Student: The target is bacterial small ribosomal subunit protein bS20: MANHKSALKRNRQNHKKNERNKGYRTLVKTLSKKVRTEAEAGNKEQAQKELKTAQKAIAKVGGKGILHARAASRKISSLTRLVNRTP

The starting nanobody, numbered sequentially along its chain, is: EVQLLESGGGEVQPGGSLRLSCAASGFTSDIPAMSWYRQAPGKQREWVSTIAEDGDADYAESVKGRFTISRDNAKNTLYLQMSSLRAEDTAVYYCATLYVEEIDEDSLDVHQYWGQGTLVTVKP

A model of the two together, with the target as the first chain:
């Protein structure tokens, strides 16, 4: 049973990091919803403004390691396609 | 100037209830995430609950079913309704926000702001 102490320390550190990151994950969710809400309301110009803010924030959160880089890219791409389809 | 001001702390008996408030001022746009944290004497600060702008909430397991987080976006005020209080809930409770600040057209900052705390004591 080598390295039990090391594994326990890593598990505690991962749990604290997840709790620390709760606000950042909620931030991304909130900004994403703002984009979707404006796009669904047909407000393309406002949705584009919200998209710029969301893209920058999601990229920053991804750069902090709070979101996996692929997840950040997927979120940004999904929001971009939604806004582009808005009449 | 950004300020977070908690209130509503005090002494209660076990099983009692309290409602905490946090007034946020100085923010020029919507606050995407608001949270409660707590710190008991001699312990590390721990996360309690977070609420999104749309009201979607998440809670630490130790408080689920006993605490309810809410917010009034028109007043930029965060609430924590605490019930079935226990001795282990004794702590200083802190309001925290994550806020997006535009630096220029190409960049922004994401900042976490903290209040000064309000003491909740659950008596034996």
């Amino acid at each position: 049973m080598a390295n039990h102490k090391s594994a326990l320390k890593r598990n505690r550190q991962n749990h604290k990091k997840n709790e620390r990151n709760k606000g950042y994950r909620t931030l991304v969710k909130t900004l994403s919803k703002k984009v979707r809400t404006e796009a669904e309301a047909g407000n393309k110009e406002q949705a584009q403004k919200e998209l710029k803010t969301a893209q920058k924030a999601i990229a920053k959160v991804g750069g902090k390691g709070i979101l996996h880089a692929r997840a950040a890219s997927r979120k940004i791409s999904s929001l971009t396609r939604l806004v582009n389809r808005t009449p | 100037e950004v300020q977070l001001l908690e209130s509503g702390g005090g002494e209660v008996q076990p099983g009692g209830s309290l409602r905490l408030s946090c007034a946020a001022s100085g923010f020029t746009s919507d606050i995407p995430a608001m949270s409660w944290y707590r710190q008991a004497p001699g312990k590390q600060r721990e996360w309690v609950s977070t609420i999104a702008e749309d009201g979607d909430a998440d809670y630490a397991e130790s408080v689920k079913g006993r605490f309810t987080i809410s917010r009034d976006n028109a007043k930029n005020t965060l609430y924590l309704q605490m019930s079935s209080l226990r001795a282990e809930d004794t702590a200083v409770y802190y309001c925290a926000t994550l806020y997006v600040e535009e630096i220029d057209e190409d960049s922004l900052d994401v900042h976490q702001y903290w209040g000064q705390g309000t003491l909740v004591t659950v008596k034996p």

Tutor: Every structure and every effect on binding here is a model's prediction, with nothing measured.

Student: The starting design is our first reference, and it has no reliable pose from which to read contacts. How do P32I in CDR1 and L108V, D109E and H111N in CDR3 together affect predicted affinity?

Tutor: Predicted affinity decreases, so the reference stays. The mutant has no reliable pose either, and contacts cannot explain the result.

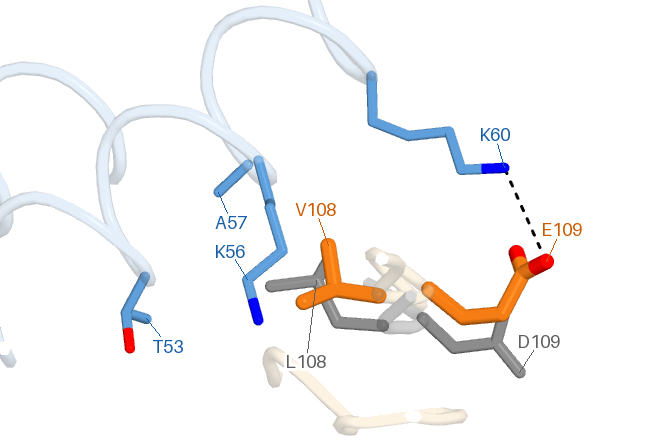
L108V and D109E are shown with target Thr53, Lys56, Ala57 and Lys60, with old side chains gray, new ones orange and target residues blue. Dashes in these pictures mark polar contacts in a single prediction; the text follows the consensus of the predictions, so the two can differ.

Student: Is L108W alone likely to gain or lose affinity? Binder Leu108 has no established partner.

Tutor: It is expected to lose affinity, and we keep leucine. Tryptophan is much bulkier, but with neither design placed securely, crowding is only a guess.

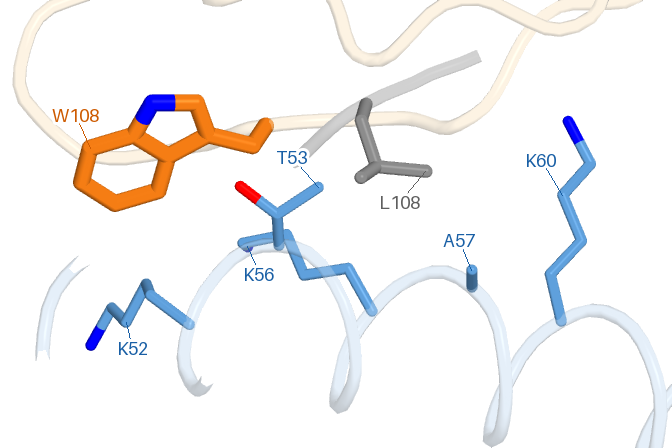
L108W is shown with target Lys52, Thr53, Lys56, Ala57 and Lys60.

Student: What's the binding verdict on D30E in CDR1, where the aspartate's contacts are also unknown?

Tutor: Unfavorable: weaker predicted binding, so it is dropped. Glutamate carries the same charge one carbon farther out, and the uncertain pose offers no explanation.

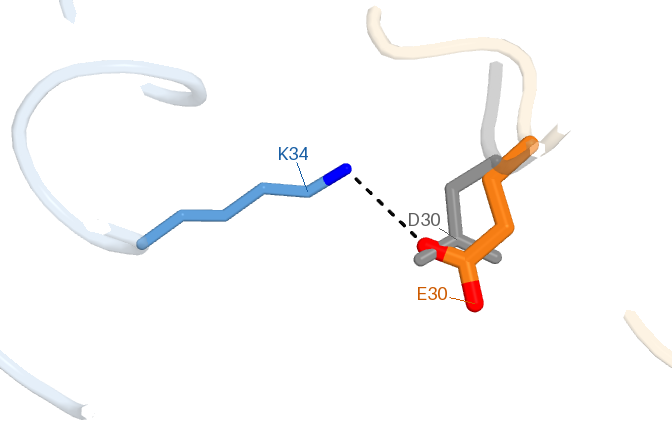
D30E is shown with target Lys34.

Student: Could I51R and D58R in CDR2, with L98F and D106N in CDR3, cost the binder some grip? None of the old residues has dependable contacts.

Tutor: Yes, the modelled grip loosens, and the reference stands. The pose remains unsettled. Adding two arginines and removing two acids may suit this lysine-rich target poorly.

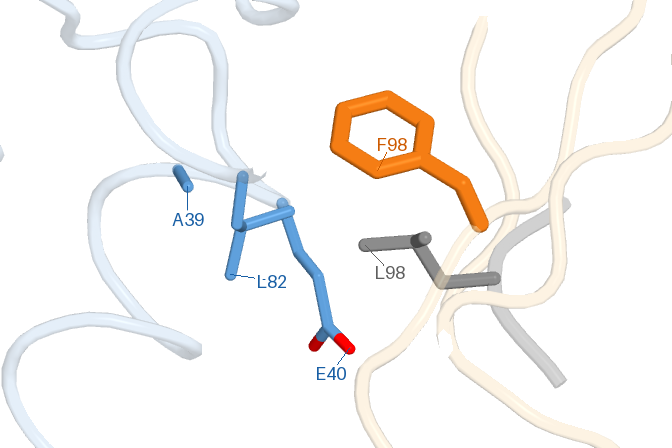
L98F is shown with target Ala39, Glu40 and Leu82, with the reference laid onto the mutant's pose.

Student: Does combining D56E in CDR2 with S107R and L108K in CDR3 make the computed binding tighter or looser? Again, the old contacts are undefined.

Tutor: Looser than the reference, by prediction, so none is kept. Extra positive charge may again be unwelcome, though there is no trustworthy pose to support that.

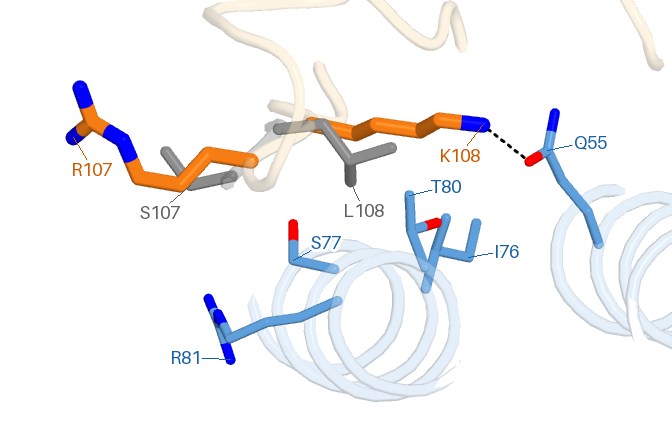
L108K and S107R are shown with target Gln55, Ile76, Ser77, Thr80 and Arg81, with the reference laid onto the mutant's pose.

Student: Categorise V100S, at a CDR3 valine with no assigned partners: affinity-enhancing, affinity-reducing or affinity-neutral.

Tutor: Affinity-reducing in the model, so valine stays. Serine may give up useful hydrophobic surface, but the binder's placement is still uncertain.

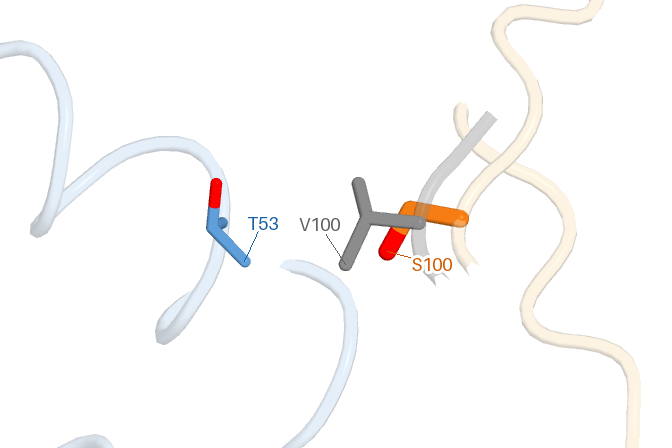
V100S is shown with target Thr53, with the reference laid onto the mutant's pose.

Student: Evaluate the effect of L108V on its own. The leucine's contacts are still unresolved.

Tutor: Predicted affinity increases, and this mutant becomes the reference. The binder now takes a credible pose, with its Val108 against target Lys56 and Ala57. Valine outperforms both leucine and tryptophan as the sole difference, suggesting that this spot suits a compact hydrophobic side chain. In the first mutant, the accompanying mutations apparently outweigh that benefit.

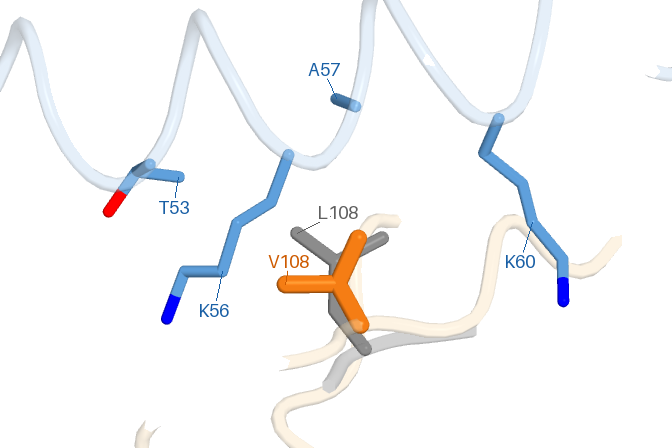
L108V is shown with target Thr53, Lys56, Ala57 and Lys60.

Student: Is a mutant with S35D, E53S and E105R likely to gain or lose affinity? Binder Ser35 grazes target Gly23, Glu53 forms a salt bridge with target Lys34, and Glu105 makes a backbone hydrogen bond to target Lys56.

Tutor: It is predicted to lose a great deal, and is discarded. The pose becomes unreliable. Removing one lysine's acidic partner and putting arginine near another plausibly hurts, though the three effects cannot be separated.

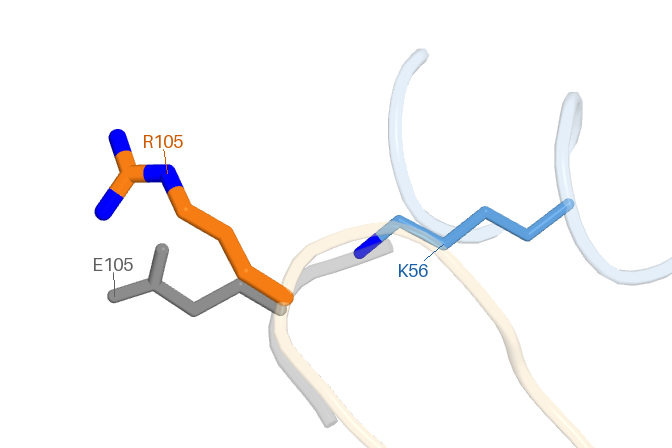
E105R is shown with target Lys56.

Student: What's the verdict on P32F, L98Y, Y99T and Q112E? Binder Pro32 rests on target Leu27 and Thr30, with a backbone hydrogen bond to the latter. In CDR3, Leu98 lies against target Gly23 and Tyr24, Tyr99 has no consistent contact, and Gln112 just reaches target Tyr24.

Tutor: Very favorable: much stronger predicted binding, and all four join Val108 in the reference. Binder Phe32 keeps proline's contacts and adds target Leu31 and Lys34. Binder Tyr98 adds target Leu27, which binder Thr99 also brushes. Binder Glu112 settles against target Tyr24, and the unchanged binder Val110 gains target Val61.

The two aromatic rings probably cover the hydrophobic helix face around target Leu27 more fully, but the credit belongs to the whole set.

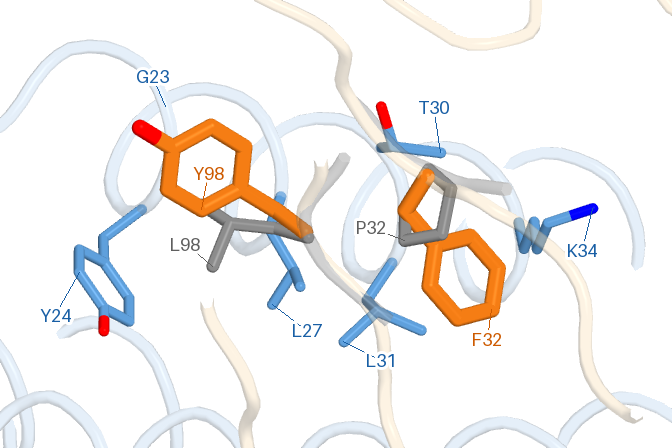
P32F and L98Y are shown with target Gly23, Tyr24, Leu27, Thr30, Leu31 and Lys34.

Student: Could T50P, A52G, D58H and V110I cost some grip? In CDR2, Thr50 sits against target Thr26, Ala52 skims target Thr26 and Thr30, and Asp58 pairs with target Lys22. Binder Val110 nestles among target Tyr24, Leu27, Ala57, Lys60 and Val61.

Tutor: Yes, the computed grip loosens sharply, so the reference holds. No dependable pose remains. Proline may distort the binder's strand, histidine gives up the salt bridge's negative charge, and isoleucine may overfill valine's niche. Any of these could contribute.

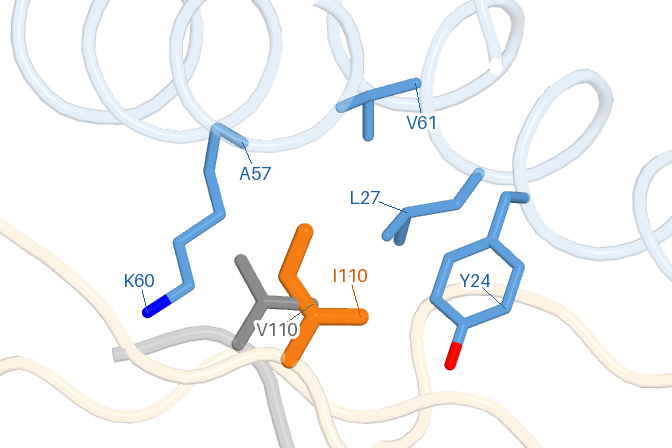
V110I is shown with target Tyr24, Leu27, Ala57, Lys60 and Val61.

Student: Is the modelled binding tighter or looser with E102W, V108L and V110E? Binder Glu102 forms a salt bridge with target Lys56, Val108 touches target Lys56 and Ala57, and Val110 fills that same niche.

Tutor: Far looser in the prediction, and none is retained. The mutant cannot be placed with confidence. Glutamate in a largely hydrophobic niche is probably costly, while the other mutations remove an acid and restore the less favored leucine.

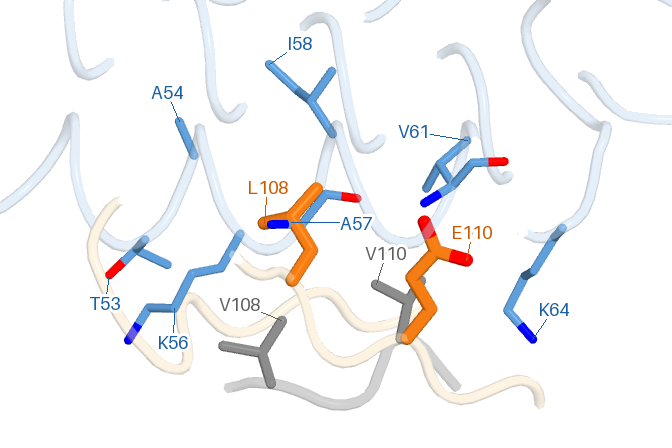
V110E and V108L are shown on the reference pose with target residues including Lys56, Ala57, Val61 and Lys64.

Student: Categorise S35F, Y98L and D106A together. Binder Ser35 and Asp106 lightly touch target Gly23 and Lys56, respectively, while binder Tyr98 covers target Gly23, Tyr24 and Leu27.

Tutor: Strongly affinity-reducing, as modelled, so the reference is unchanged. The pose is too uncertain to give new contacts. Phenylalanine may not fit where serine does, and losing the tyrosine ring and an acid may add to the cost.

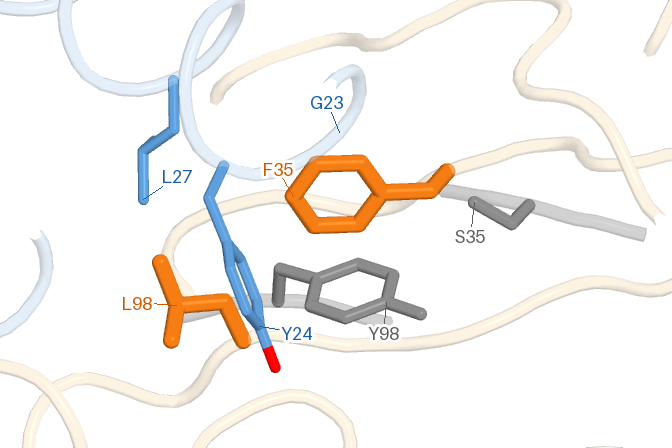
Y98L and S35F are shown with target Gly23, Tyr24 and Leu27.

Student: Evaluate S35D, V100W and E112A. Binder Ser35 grazes target Gly23, Val100 meets target Leu27 and Ala57, and Glu112 leans on target Tyr24.

Tutor: Predicted affinity decreases greatly, and the mutant is set aside. It has no convincing pose. Binder Val100 touches two helical stretches at once, where tryptophan may be too large. S35D also appears in an earlier heavy loss, but never alone, so its role is unresolved.

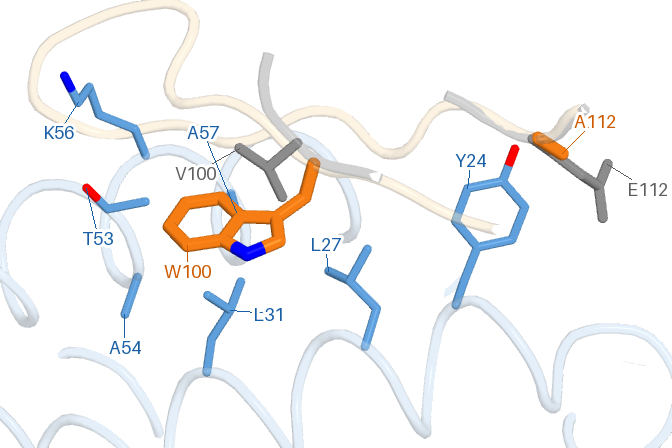
V100W and E112A are shown on the reference pose with target residues including Tyr24, Leu27, Leu31 and Ala57.

Student: Assess F32T, D58Q, Y98S and E105A: gain or loss? Binder Phe32 and Tyr98 cover the patch around target Leu27, Asp58 pairs with target Lys22, and Glu105 has its backbone bond to target Lys56.

Tutor: A large loss of affinity is expected, so we keep the reference. The pose is again unreliable. Trading both rings for small polar groups probably strips away packing, and two acids disappear at the same time.

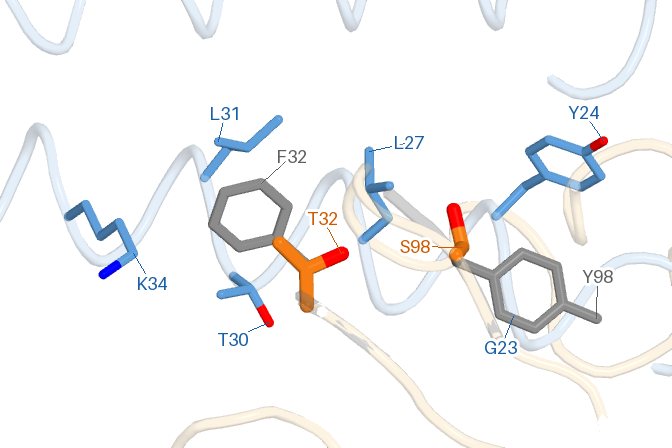
F32T and Y98S are shown on the reference pose with target Gly23, Tyr24, Leu27, Thr30, Leu31 and Lys34.

Student: What's the verdict on D56S, Y98M, T99L and V100E? Binder Asp56 forms salt bridges with target Lys29 and Lys33. Binder Tyr98 covers target Gly23, Tyr24 and Leu27, Thr99 brushes that leucine, and Val100 contacts both it and target Ala57.

Tutor: Very unfavorable: much weaker predicted binding, and nothing carries forward. New contacts cannot be assigned. My inference is that an acid leaves a useful place beside lysines while another arrives on hydrophobic surface. Even against a basic target, negative charge seems to need the proper location.

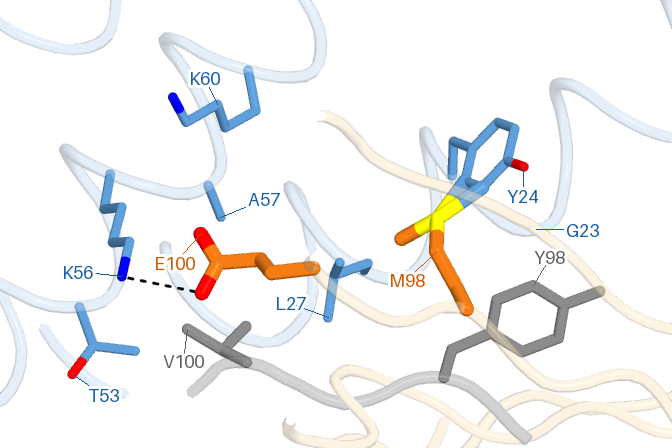
Y98M and V100E are shown with target residues including Gly23, Tyr24, Leu27 and Ala57.

Student: Could F32Y, Y98L and H111N cost some grip? Binder Phe32 touches target Leu27, Thr30, Leu31 and Lys34, Tyr98 covers target Gly23, Tyr24 and Leu27, and binder His111 has no lasting contact.

Tutor: Yes, the predicted grip loosens, and the reference stays. Binder Tyr32 keeps phenylalanine's contacts, but Leu98 no longer reaches target Leu27, and framework Tyr37 loses its hydrogen bond to the backbone of target Arg20.

There are gains too: binder Asp30 forms a salt bridge with target Lys34, and Val108 a backbone hydrogen bond to target Lys60. The losses, or a cost of placing tyrosine's hydroxyl there, may outweigh them.

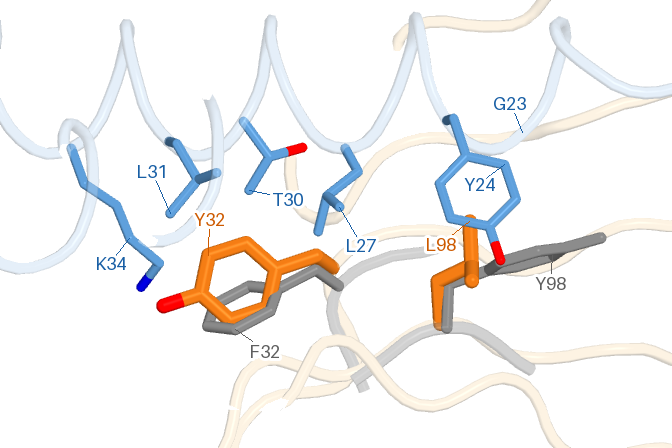
F32Y and Y98L are shown with target Gly23, Tyr24, Leu27, Thr30, Leu31 and Lys34.

Student: Is a mutant with F32G, Y98L, S107D and D109E predicted to bind more tightly or more loosely? Both binder rings sit around target Leu27, Ser107 skims target Lys56, and Asp109 forms a salt bridge with target Lys60.

Tutor: Much more loosely, according to the model, so it is rejected. Binder Gly32 keeps the backbone bond to target Thr30 but none of the ring's packing, whereas binder Leu98 here retains tyrosine's partners. Binder Asp107 takes over target Lys60 as Glu109 disengages.

Elsewhere, binder Asp58 and Glu102 lose their salt bridges, and Val110 loses touch with target Lys60. The missing ring at binder position 32 is a plausible main cause, though it is not isolated.

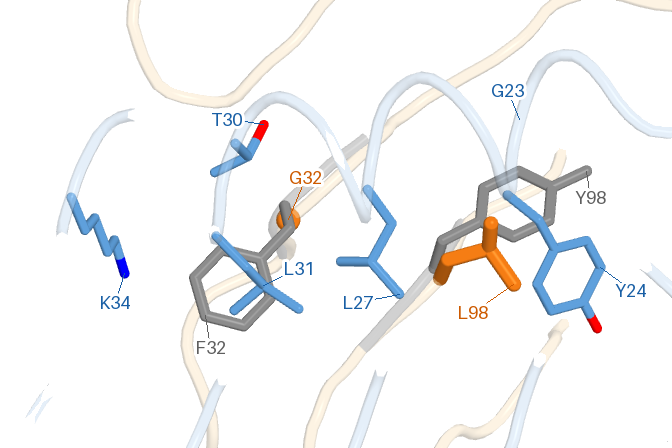
Y98L and F32G are shown with target Gly23, Tyr24, Leu27, Thr30, Leu31 and Lys34.

Student: Categorise A52Y, V110F and E112I. Binder Ala52 just reaches target Thr26 and Thr30, Val110 sits among target Tyr24, Leu27, Ala57, Lys60 and Val61, and binder Glu112 rests on target Tyr24.

Tutor: Strongly affinity-reducing by prediction, leaving the reference in place. No secure pose emerges. Large rings may crowd sites that accommodate alanine and valine, so extra hydrophobic bulk is no guarantee of better packing.

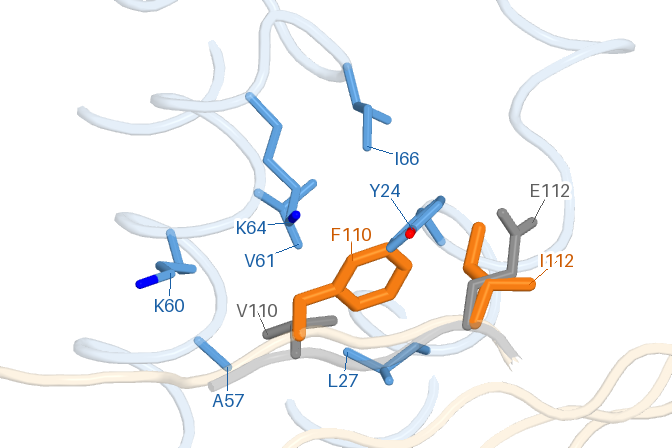
V110F and E112I are shown on the reference pose with target residues including Tyr24, Leu27, Ala57, Lys60 and Val61.

Student: Evaluate D30P in CDR1 with I103V and H111N in CDR3. None of the old residues contacts the target consistently.

Tutor: Predicted affinity increases, and all three enter the reference. The new residues make no lasting contacts either, so direct interactions do not explain the gain. However, binder Tyr37 adds a hydrogen bond to the backbone of target Glu19, and binder Val108 adds a backbone hydrogen bond to target Lys60. The loops may settle differently, perhaps with proline stiffening CDR1, but no single mutation can take the credit.

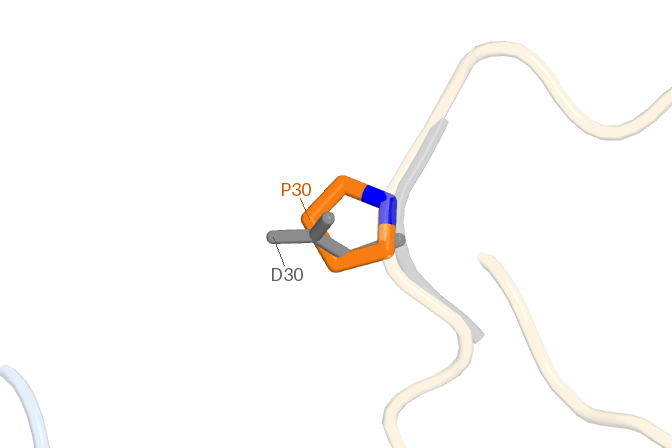
D30P is shown, with no target residue close enough to draw.

Student: Which design is best overall?

Tutor: The current reference, which is predicted to bind far better than the start and has a confidently modelled interface. It carries D30P, P32F, L98Y, Y99T, I103V, L108V, H111N and Q112E.

Its sequence is: EVQLLESGGGEVQPGGSLRLSCAASGFTSPIFAMSWYRQAPGKQREWVSTIAEDGDADYAESVKGRFTISRDNAKNTLYLQMSSLRAEDTAVYYCATYTVEEVDEDSVDVNEYWGQGTLVTVKP

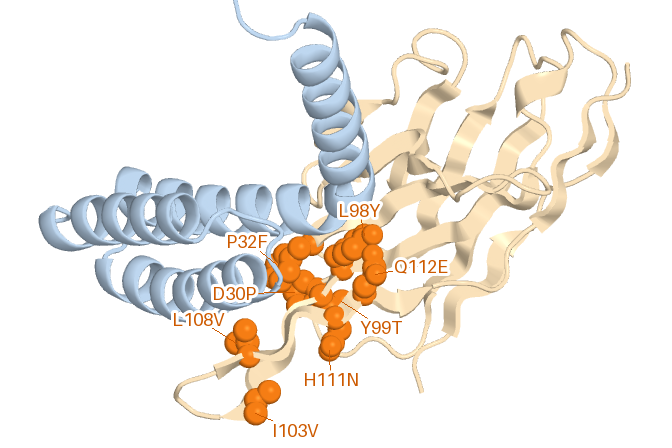
The whole final complex is shown with the target pale blue, the binder pale orange and side chains that differ from the start as orange spheres.

Student: What does this target want from a binder?

Tutor: The predictions favor a closely fitted hydrophobic center with acids around it. Aromatic binder residues Phe32 and Tyr98 cover the target helix from Gly23 to Lys34. Compact valines at binder positions 100, 108 and 110 gather around target Ala57, with 100 and 110 also reaching target Leu27. Of these preferences, only those at 100 and 108 have support from single mutations, and the comparison at 100 lacks a reliable pose.

Around that center, binder Glu53, Asp54, Asp58, Glu102 and Asp109 pair with target Lys34, Lys33, Lys22, Lys56 and Lys60, respectively. Binder Ala33 and Thr50 rest on target Thr26, and Glu112 on target Tyr24. The framework contributes too, with Tyr37 bonding to the target backbone at Glu19 and Arg20, and Trp47 lying against target Glu19 and Lys22.

Judging mostly from combined mutations, the predictions favor keeping the rings at 32 and 98 and the acids that face lysines. They argue against adding positive charge, enlarging the small residues at 35 and 52, or putting bulk or charge in place of the three valines.